# Nanobody substitutions against a cupin 2 domain protein

The starting design is a 112-residue nanobody (VHH) modelled against a cupin 2 domain-containing protein from Alteromonadales. Every structure and ranking here is a computational prediction, and none has been confirmed by experiment.

Target sequence: MKVNNLFNPLPTLGDDEHFQTLLKNENVHIERIVSLGHSTADGQWYDQVQDEWVVLLTGAATLAFAEGKTVDMKAGDHIHLPAGCKHKVASTTEKEHSVWLAVHFPPST

Starting nanobody: EVQLVESGGGLVQAGGSLRLSCVASGIKVIYYRLAWYRQPPGNERDWVATIFSNVTKYADSVKGRFTVSRDNAKNTLYLQMNSLEPEDTATYYCWDQWNEIWGQGTLVTVSS

Structure prediction before any mutation:
Amino acid sequence: MKVNNLFNPLPTLGDDEHFQTLLKNENVHIERIVSLGHSTADGQWYDQVQDEWVVLLTGAATLAFAEGKTVDMKAGDHIHLPAGCKHKVASTTEKEHSVWLAVHFPPST
Amino acid sequence: EVQLVESGGGLVQAGGSLRLSCVASGIKVIYYRLAWYRQPPGNERDWVATIFSNVTKYADSVKGRFTVSRDNAKNTLYLQMNSLEPEDTATYYCWDQWNEIWGQGTLVTVSS
């Protein structure tokens, strides 16, 4: 087994954020997301069928919700985005990489 | 096991349109981050478009001309290609980012 680091190496970023699967099985999908000034395109919203728990490990970001609320996130902040919760990434900082750890899992019934 | 099977490629005149299909098995397309890539003759694969949830993203070279979508009931990913140019000539691949699985590809040739 090999020890890996979420902050090294960081990917070369272009027009889009970088997504990397870290772990996946029948019940959970864990990924690293790296952004540098990226945001969700105007008029689009994530509307996911699974739950997501996500933590911002470095950088800064603002999430927006369809009902109009926004949430500012800084390093160490985490949030649960239930299935069906419409959201988007309104902004990420251009000053440094924003490194996210996202966990996707089935909603509770 | 996960399989992705592309179809709908062919020969089309410049300015024309074509719709590609990618039928998935072993996954449900609604849960996955899926993408289209293309490989022009003699070149590396280039990213074209991604869909996850209701969010779509496009390479600058195809914005406004190509649309990615899915049909969850048919478990199928689509790429609608409009205003095709000779530069769009390539083998088009469907890609499942989470499982890191490619389809076999479908050839699109755009004649002048």

Residues are numbered sequentially along each chain, not by an antibody scheme.

The nanobody's CDR2 lies along a target loop, with Phe52, Ser53, Val55 and Thr56 spread over the target's Gln44 to Gln48, while Lys57 reaches the target's acidic Asp16 and Glu17. In CDR1, Ile30 and Tyr31 rest on target Val49, and Arg33 meets the strand residues Phe19 and Glu31. From CDR3, Trp98 leans on the target's His29 and His104, and Asn99 on its Lys24.

Each mutant is made from the current lead, initially the starting design, and compared with it. Substitutions are always in the nanobody.

## 1. Positions 53, 56 and 98

With histidine in place of Ser53, Thr56 and Trp98, the mutant ranks far lower. No reliable complex is predicted. In the lead, Ser53 hydrogen-bonds to the backbone of target Asp47, Thr56 bonds to target Gln44, and Trp98 packs against target His29 and His104. All these sites change at once, so no single histidine can be blamed.

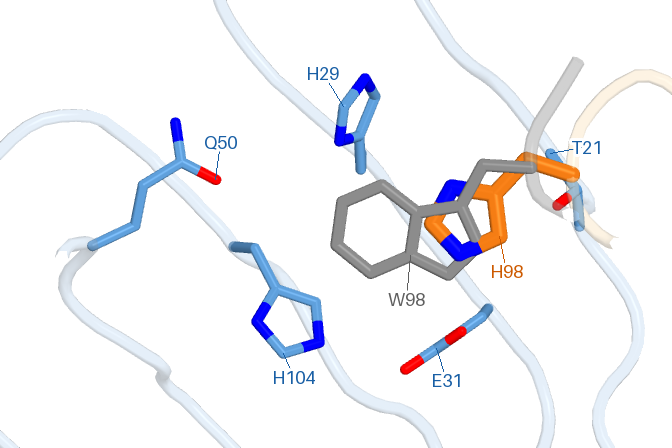
Histidine in place of Trp98 near target His29 and His104, with the old side chain gray, the new one orange and target residues blue. These views use one predicted model apiece and draw its polar contacts as dashes; the description keeps to bonds found in a majority of the models.

## 2. Position 33

Methionine in place of Arg33 ranks far lower, and the model cannot settle on a pose. The CDR1 arginine packs on target Phe19 and forms a salt bridge with target Glu31. Methionine is also long and flexible but has no charge, which suggests that pairing with the glutamate is an important part of arginine's role.

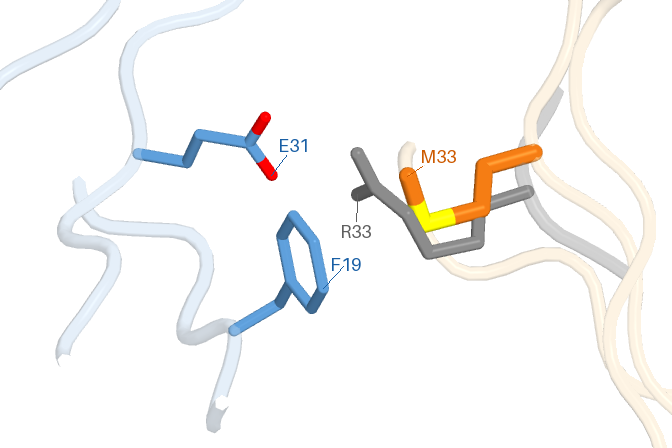
Methionine in place of Arg33, with target Phe19 and Glu31.

## 3. Position 57

Glutamate in place of Lys57 sends the design far lower in rank, again without a trustworthy pose. The lysine forms salt bridges with the target's Asp16 and Glu17. Reversing its charge probably turns attraction to this acidic loop into repulsion.

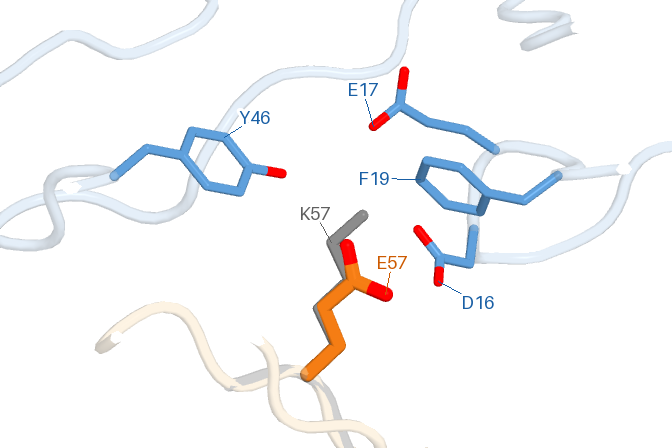
Glutamate in place of Lys57, laid onto the lead's pose near target Asp16 and Glu17.

## 4. Positions 33, 53 and 97

This mutant has isoleucine in place of Arg33, aspartate in place of Ser53 and leucine in place of Gln97, and ranks far lower. Its placement is uncertain. Isoleucine cannot reproduce the salt bridge to target Glu31, and aspartate puts a negative charge near target Asp47. Either could be costly, whereas Gln97 only grazes the target around Phe19 and has less to lose.

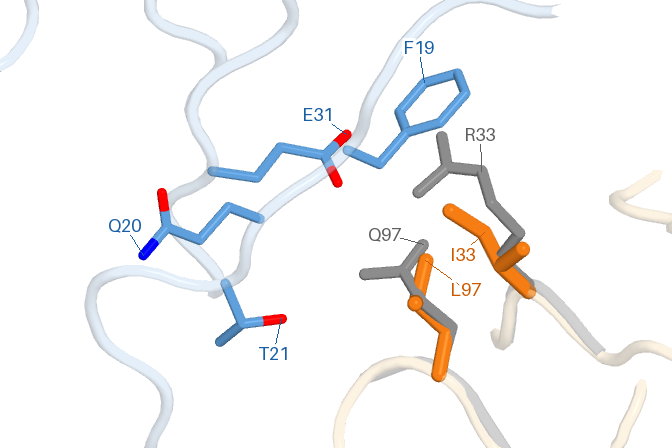
Isoleucine in place of Arg33 and leucine in place of Gln97, overlaid on the lead's pose by target Phe19, Thr21 and Glu31.

## 5. Positions 55, 97 and 98

Leucine in place of Val55, serine in place of Gln97 and leucine in place of Trp98 together rank far lower. The prediction offers no dependable interface. Val55 sits against the target's Thr40, Trp45 and Tyr46, and Trp98 presents a broad ring to its histidines. Leucine changes the shape at both sites, and either misfit might be responsible.

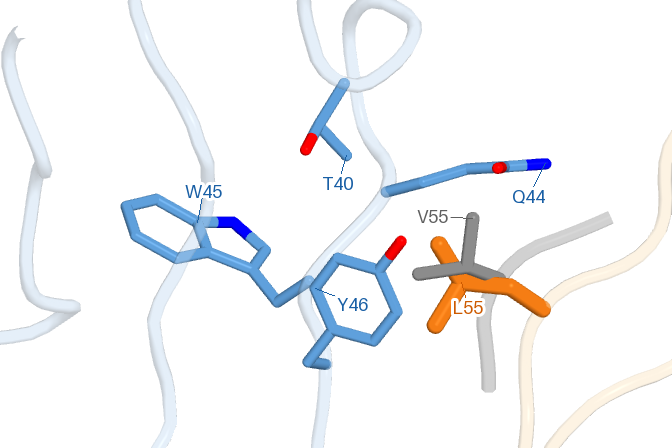
Leucine in place of Val55, beside target Thr40, Gln44, Trp45 and Tyr46.

## 6. Positions 30, 52 and 54

With serine in place of Ile30, tryptophan in place of Phe52 and tyrosine in place of Asn54, the design ranks lower. Trp52 keeps phenylalanine's packing on target Tyr46, Gln48 and His104. Tyr54 packs on target Asp47, which asparagine only brushed, while Ser30 gives up the contact with target Val49. That loss or the bulkier ring at 52 may matter, but the contacts do not single out a cause.

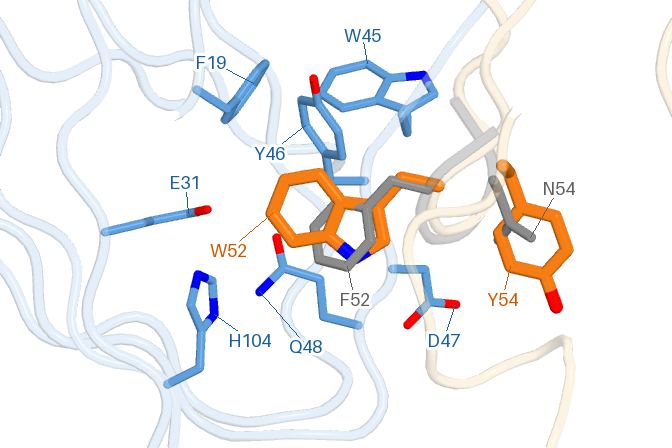
Tryptophan in place of Phe52 and tyrosine in place of Asn54, with target Tyr46, Asp47, Gln48 and His104.

## 7. Positions 32, 33 and 53

Leucine in place of Tyr32, lysine in place of Arg33 and arginine in place of Ser53 give a mutant that ranks far lower. It has no credible pose. Tyr32 has no steady target contact in the lead. Lysine keeps the charge that faces target Glu31, though with less reach, and arginine may crowd serine's site beside target Tyr46 and Gln48. Whether lysine alone would serve remains open.

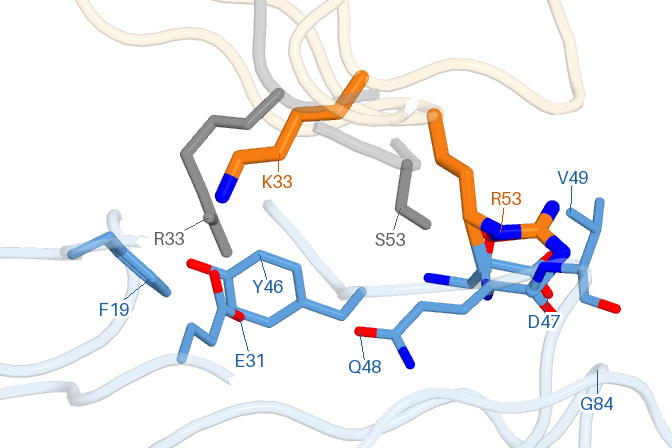
Arginine in place of Ser53 and lysine in place of Arg33, near target Phe19, Glu31, Tyr46 and Gln48.

## 8. Positions 31, 33 and 98

Here isoleucine in place of Tyr31 joins methionine in place of Arg33 and histidine in place of Trp98, and the result ranks far lower. No pose is predicted with confidence. Methionine had this effect by itself in mutant 2, so little can be learned about replacing Tyr31, which packs on target Val49 and Gln50, or about the smaller ring at 98.

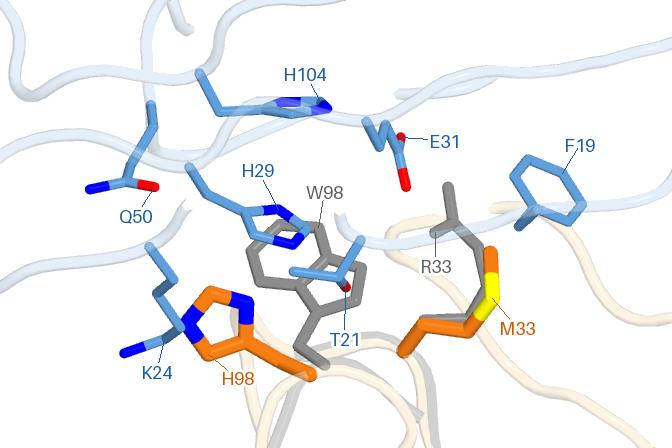
Histidine in place of Trp98 and methionine in place of Arg33, laid onto the lead's pose near target Phe19, His29, Glu31 and His104.

## 9. Positions 53, 54 and 55

Threonine in place of Ser53, glycine in place of Asn54 and tyrosine in place of Val55 rank far lower, leaving the pose unresolved. This CDR2 turn lies against the target's Trp45 to Gln48. Threonine keeps a hydroxyl but adds a branch, glycine loosens the backbone, and tyrosine is much larger than valine. Any of these could spoil a close fit.

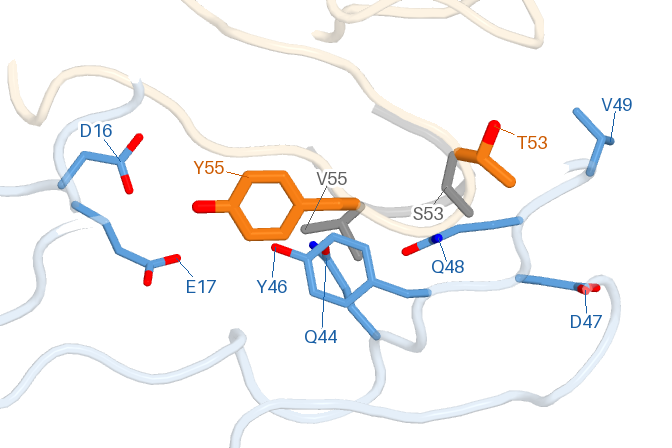
Threonine in place of Ser53 and tyrosine in place of Val55, overlaid on the lead's pose along target Gln44 and Tyr46 to Val49.

## 10. Position 50

Arginine in place of Thr50 ranks higher and becomes the current lead. Threonine makes no steady contact with the target, but the longer arginine packs on target Asp16 and Phe19 and forms salt bridges with Asp16 and Glu17. The nanobody's Lys57 loses its own bridges to those acids. Arginine therefore takes over the pairing, and its advantage plausibly comes from combining charge with packing on the aromatic ring.

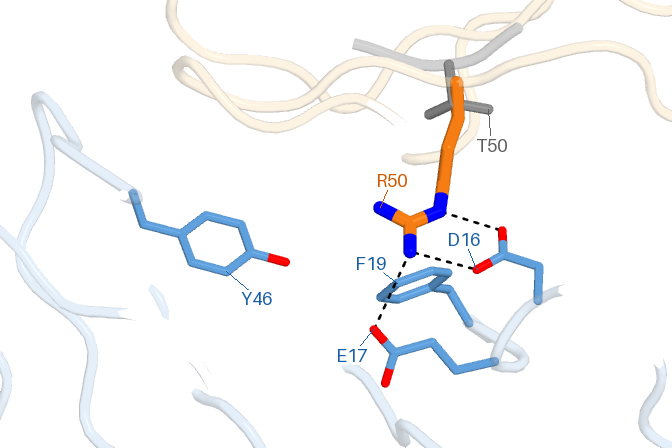
Arginine in place of Thr50, with target Asp16, Glu17 and Phe19.

## 11. Positions 52, 56 and 100

The mutant with leucine in place of Phe52, valine in place of Thr56 and leucine in place of Glu100 ranks far lower. Leu52 still meets target Tyr46 but no longer reaches Gln48 or His104. Val56 retains the backbone hydrogen bond to target Gln44 and loses the side-chain one. Position 100 only skims target Thr21 before and after. The CDR2 losses are the likelier causes, though neither is isolated.

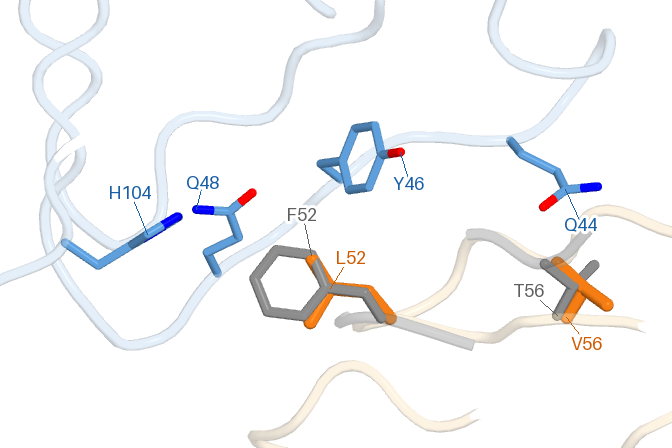
Leucine in place of Phe52 and valine in place of Thr56, by target Gln44, Tyr46, Gln48 and His104.

## 12. Positions 31, 57 and 99

With threonine in place of Tyr31, arginine in place of Lys57 and aspartate in place of Asn99, the design ranks higher, and all three substitutions carry forward. Thr31 preserves the packing on target Val49 and Gln50. Whereas Lys57 had been left with only glancing contacts, Arg57 forms a salt bridge with target Asp16 and hydrogen-bonds to the backbone of target Asp15 and Ser39.

Asp99 adds a salt bridge to target Lys24, which the nanobody's unchanged Tyr32 now also engages by packing and a hydrogen bond. Better charge matching at both sites is a reasonable explanation, but the credit cannot be divided.

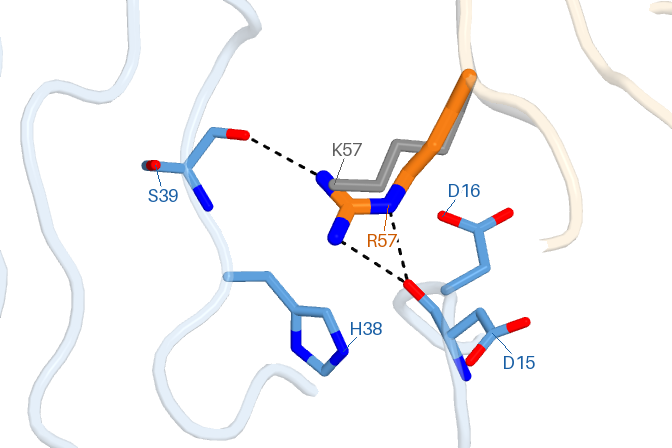
Arginine in place of Lys57, with target Asp15, Asp16, His38 and Ser39.

## 13. Position 55

On its own, leucine in place of Val55 ranks far lower. It keeps valine's contacts with target Thr40, Trp45 and Tyr46 and adds Gln44. Elsewhere, the nanobody gains contacts with target His29 and Glu31, while its Arg50 stops packing on target Asp16. These changes do not explain so large a drop. The longer side chain may shift how the nanobody sits, and it could also account for mutant 5.

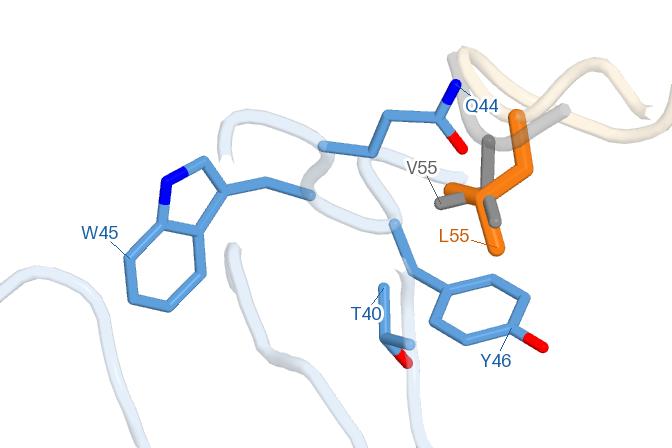
Leucine in place of Val55, shown with target Thr40 and Gln44 to Tyr46.

## 14. Positions 50, 53 and 99

Leucine in place of Arg50, tyrosine in place of Ser53 and tyrosine in place of Asp99 leave the design ranked far lower. Leu50 keeps target Phe19 but loses the salt bridges to Asp16 and Glu17, and Tyr99 hardly reaches target Lys24. Tyr53 lies on target Gln48 and Val49 without serine's bond to the Asp47 backbone, and the nanobody's Ile30 and Thr31 lose their packing. New contacts elsewhere, including a hydrogen bond from Gln97 to target Glu31, apparently do not compensate.

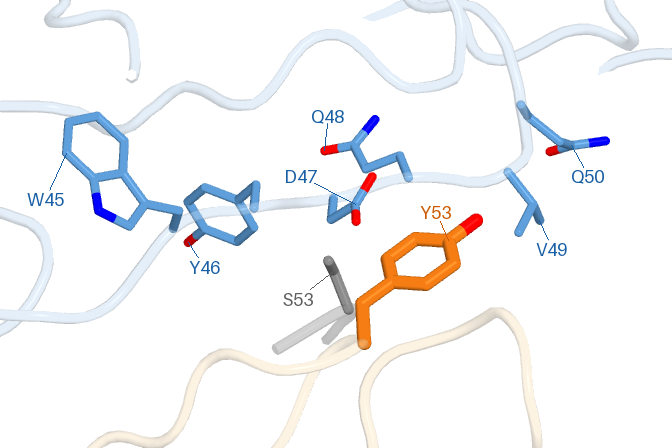
Tyrosine in place of Ser53, along the target loop from Trp45 to Gln50.

## 15. Positions 54, 57 and 98

Valine in place of Asn54, threonine in place of Arg57 and tyrosine in place of Trp98 rank far lower, with no convincing pose. Asn54 has only light contacts, but short, neutral threonine cannot replace arginine's salt bridge to target Asp16. In this lead, Trp98 packs on target Lys24, His29 and His104 and hydrogen-bonds to His29 and, through its backbone, Thr21. Tyrosine may fit that site less well.

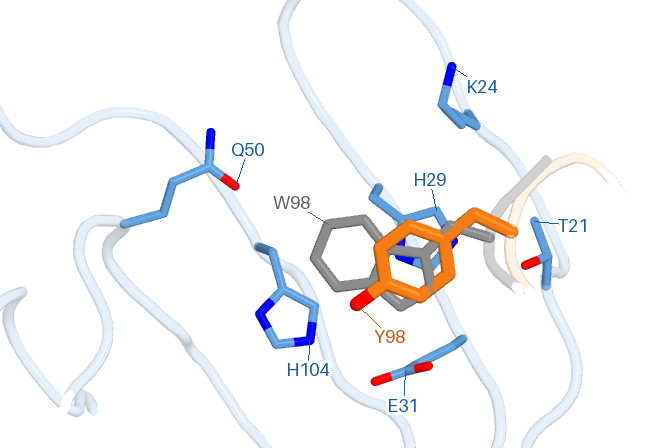
Tyrosine in place of Trp98, among target Thr21, Lys24, His29 and His104.

## 16. Position 56

Isoleucine in place of Thr56 ranks about level with the lead, which keeps its threonine. The side-chain hydrogen bond to target Gln44 disappears while the backbone one remains. The hydroxyl thus seems dispensable, which points to Leu52 as a more likely problem than Val56 in mutant 11.

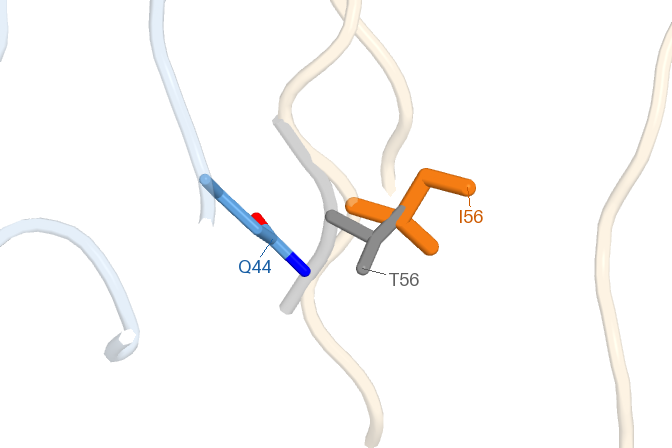
Isoleucine in place of Thr56, next to target Gln44.

## 17. Positions 31, 33 and 98

This mutant carries tyrosine in place of Thr31, methionine in place of Arg33 and leucine in place of Trp98, and ranks far lower. Met33 packs on target Phe19 without the salt bridge to Glu31, although the nanobody's Gln97 now hydrogen-bonds to that glutamate. Leu98 keeps target Lys24 and His29 but loses His104 and tryptophan's hydrogen bonds. Tyr31 retains only target Val49, and Tyr32 lets go of Lys24. Mutant 2 makes the missing arginine a strong suspect.

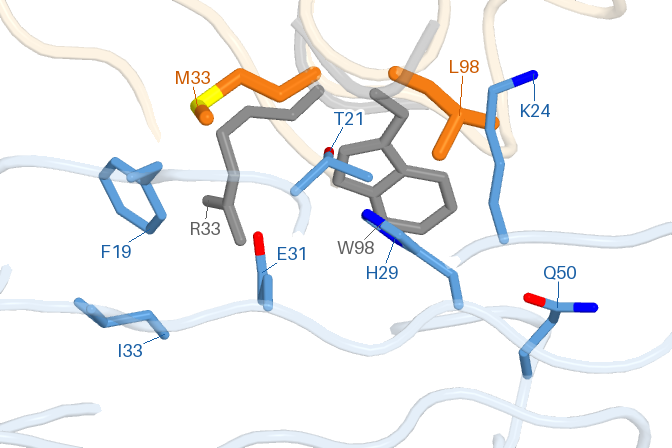
Leucine in place of Trp98 and methionine in place of Arg33, near target Phe19, Lys24, His29 and Glu31.

## 18. Positions 30, 52 and 54

With methionine in place of Ile30, tyrosine in place of Phe52 and phenylalanine in place of Asn54, the mutant ranks higher and becomes the lead. Tyr52 keeps the packing on target Tyr46 and Gln48 and adds a hydrogen bond to Gln48. Phe54 packs on target Asp47, while Met30 has no steady contact. The nanobody's Trp47 and Val55 gain packing on target Asp15 and Gln44 respectively, and some packing is lost elsewhere, including all of that on target His104.

Mutant 6 also gave up the contact at 30 and put a ring at 54, yet ranked lower. That hints at a benefit from Tyr52, though it is never tested alone.

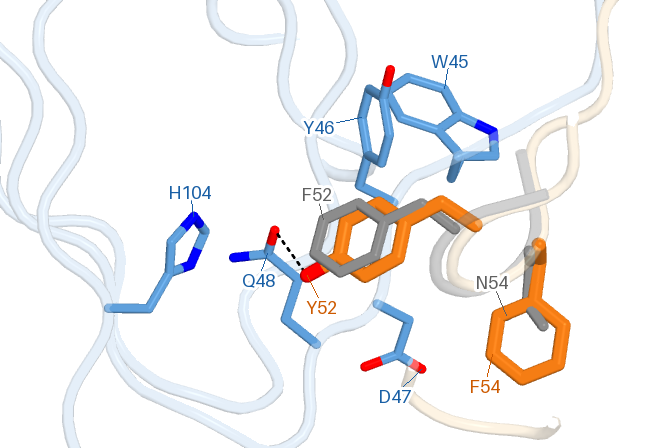
Tyrosine in place of Phe52 and phenylalanine in place of Asn54, with target Tyr46, Asp47, Gln48 and His104.

## The final design and the target's preferences

Mutant 18 is the best design overall, ranking far higher than the start with a confidently predicted interface. It carries Met30, Thr31, Arg50, Tyr52, Phe54, Arg57 and Asp99.

Final nanobody: EVQLVESGGGLVQAGGSLRLSCVASGIKVMTYRLAWYRQPPGNERDWVARIYSFVTRYADSVKGRFTVSRDNAKNTLYLQMNSLEPEDTATYYCWDQWDEIWGQGTLVTVSS

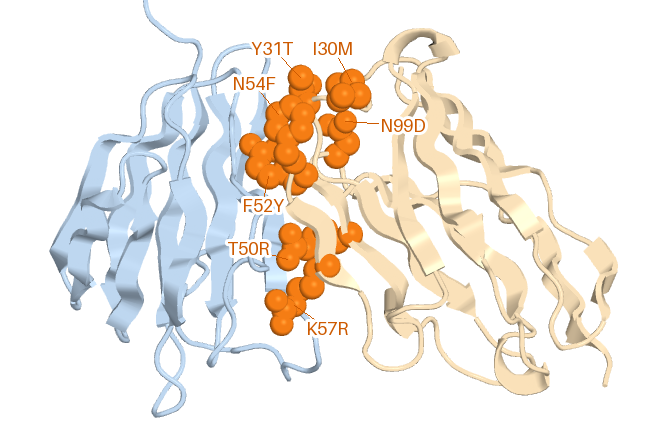
The final complex, with the target pale blue, the nanobody pale orange and side chains that differ from the start as orange spheres.

The predictions favor matching the target's charges: arginine at nanobody position 33 for target Glu31, and arginines at 50 and 57 for the acidic loop from Asp15 to Glu17. Aspartate at 99 complements target Lys24, though it is only tested alongside other substitutions.

Along the target's Gln44 to Gln48 loop, the predictions favor a close fit, with compact valine at 55, a small serine at 53, and tyrosine at 52 to pack and hydrogen-bond. Position 54 accommodates phenylalanine, and 56 tolerates isoleucine. Tryptophan at 98 appears to suit target Lys24 and His29, although its replacements, like those of Ser53, always come with other changes.

The clearest things to avoid, according to the predictions, are removing the charge at 33, placing an acid at 57 and lengthening Val55 to leucine.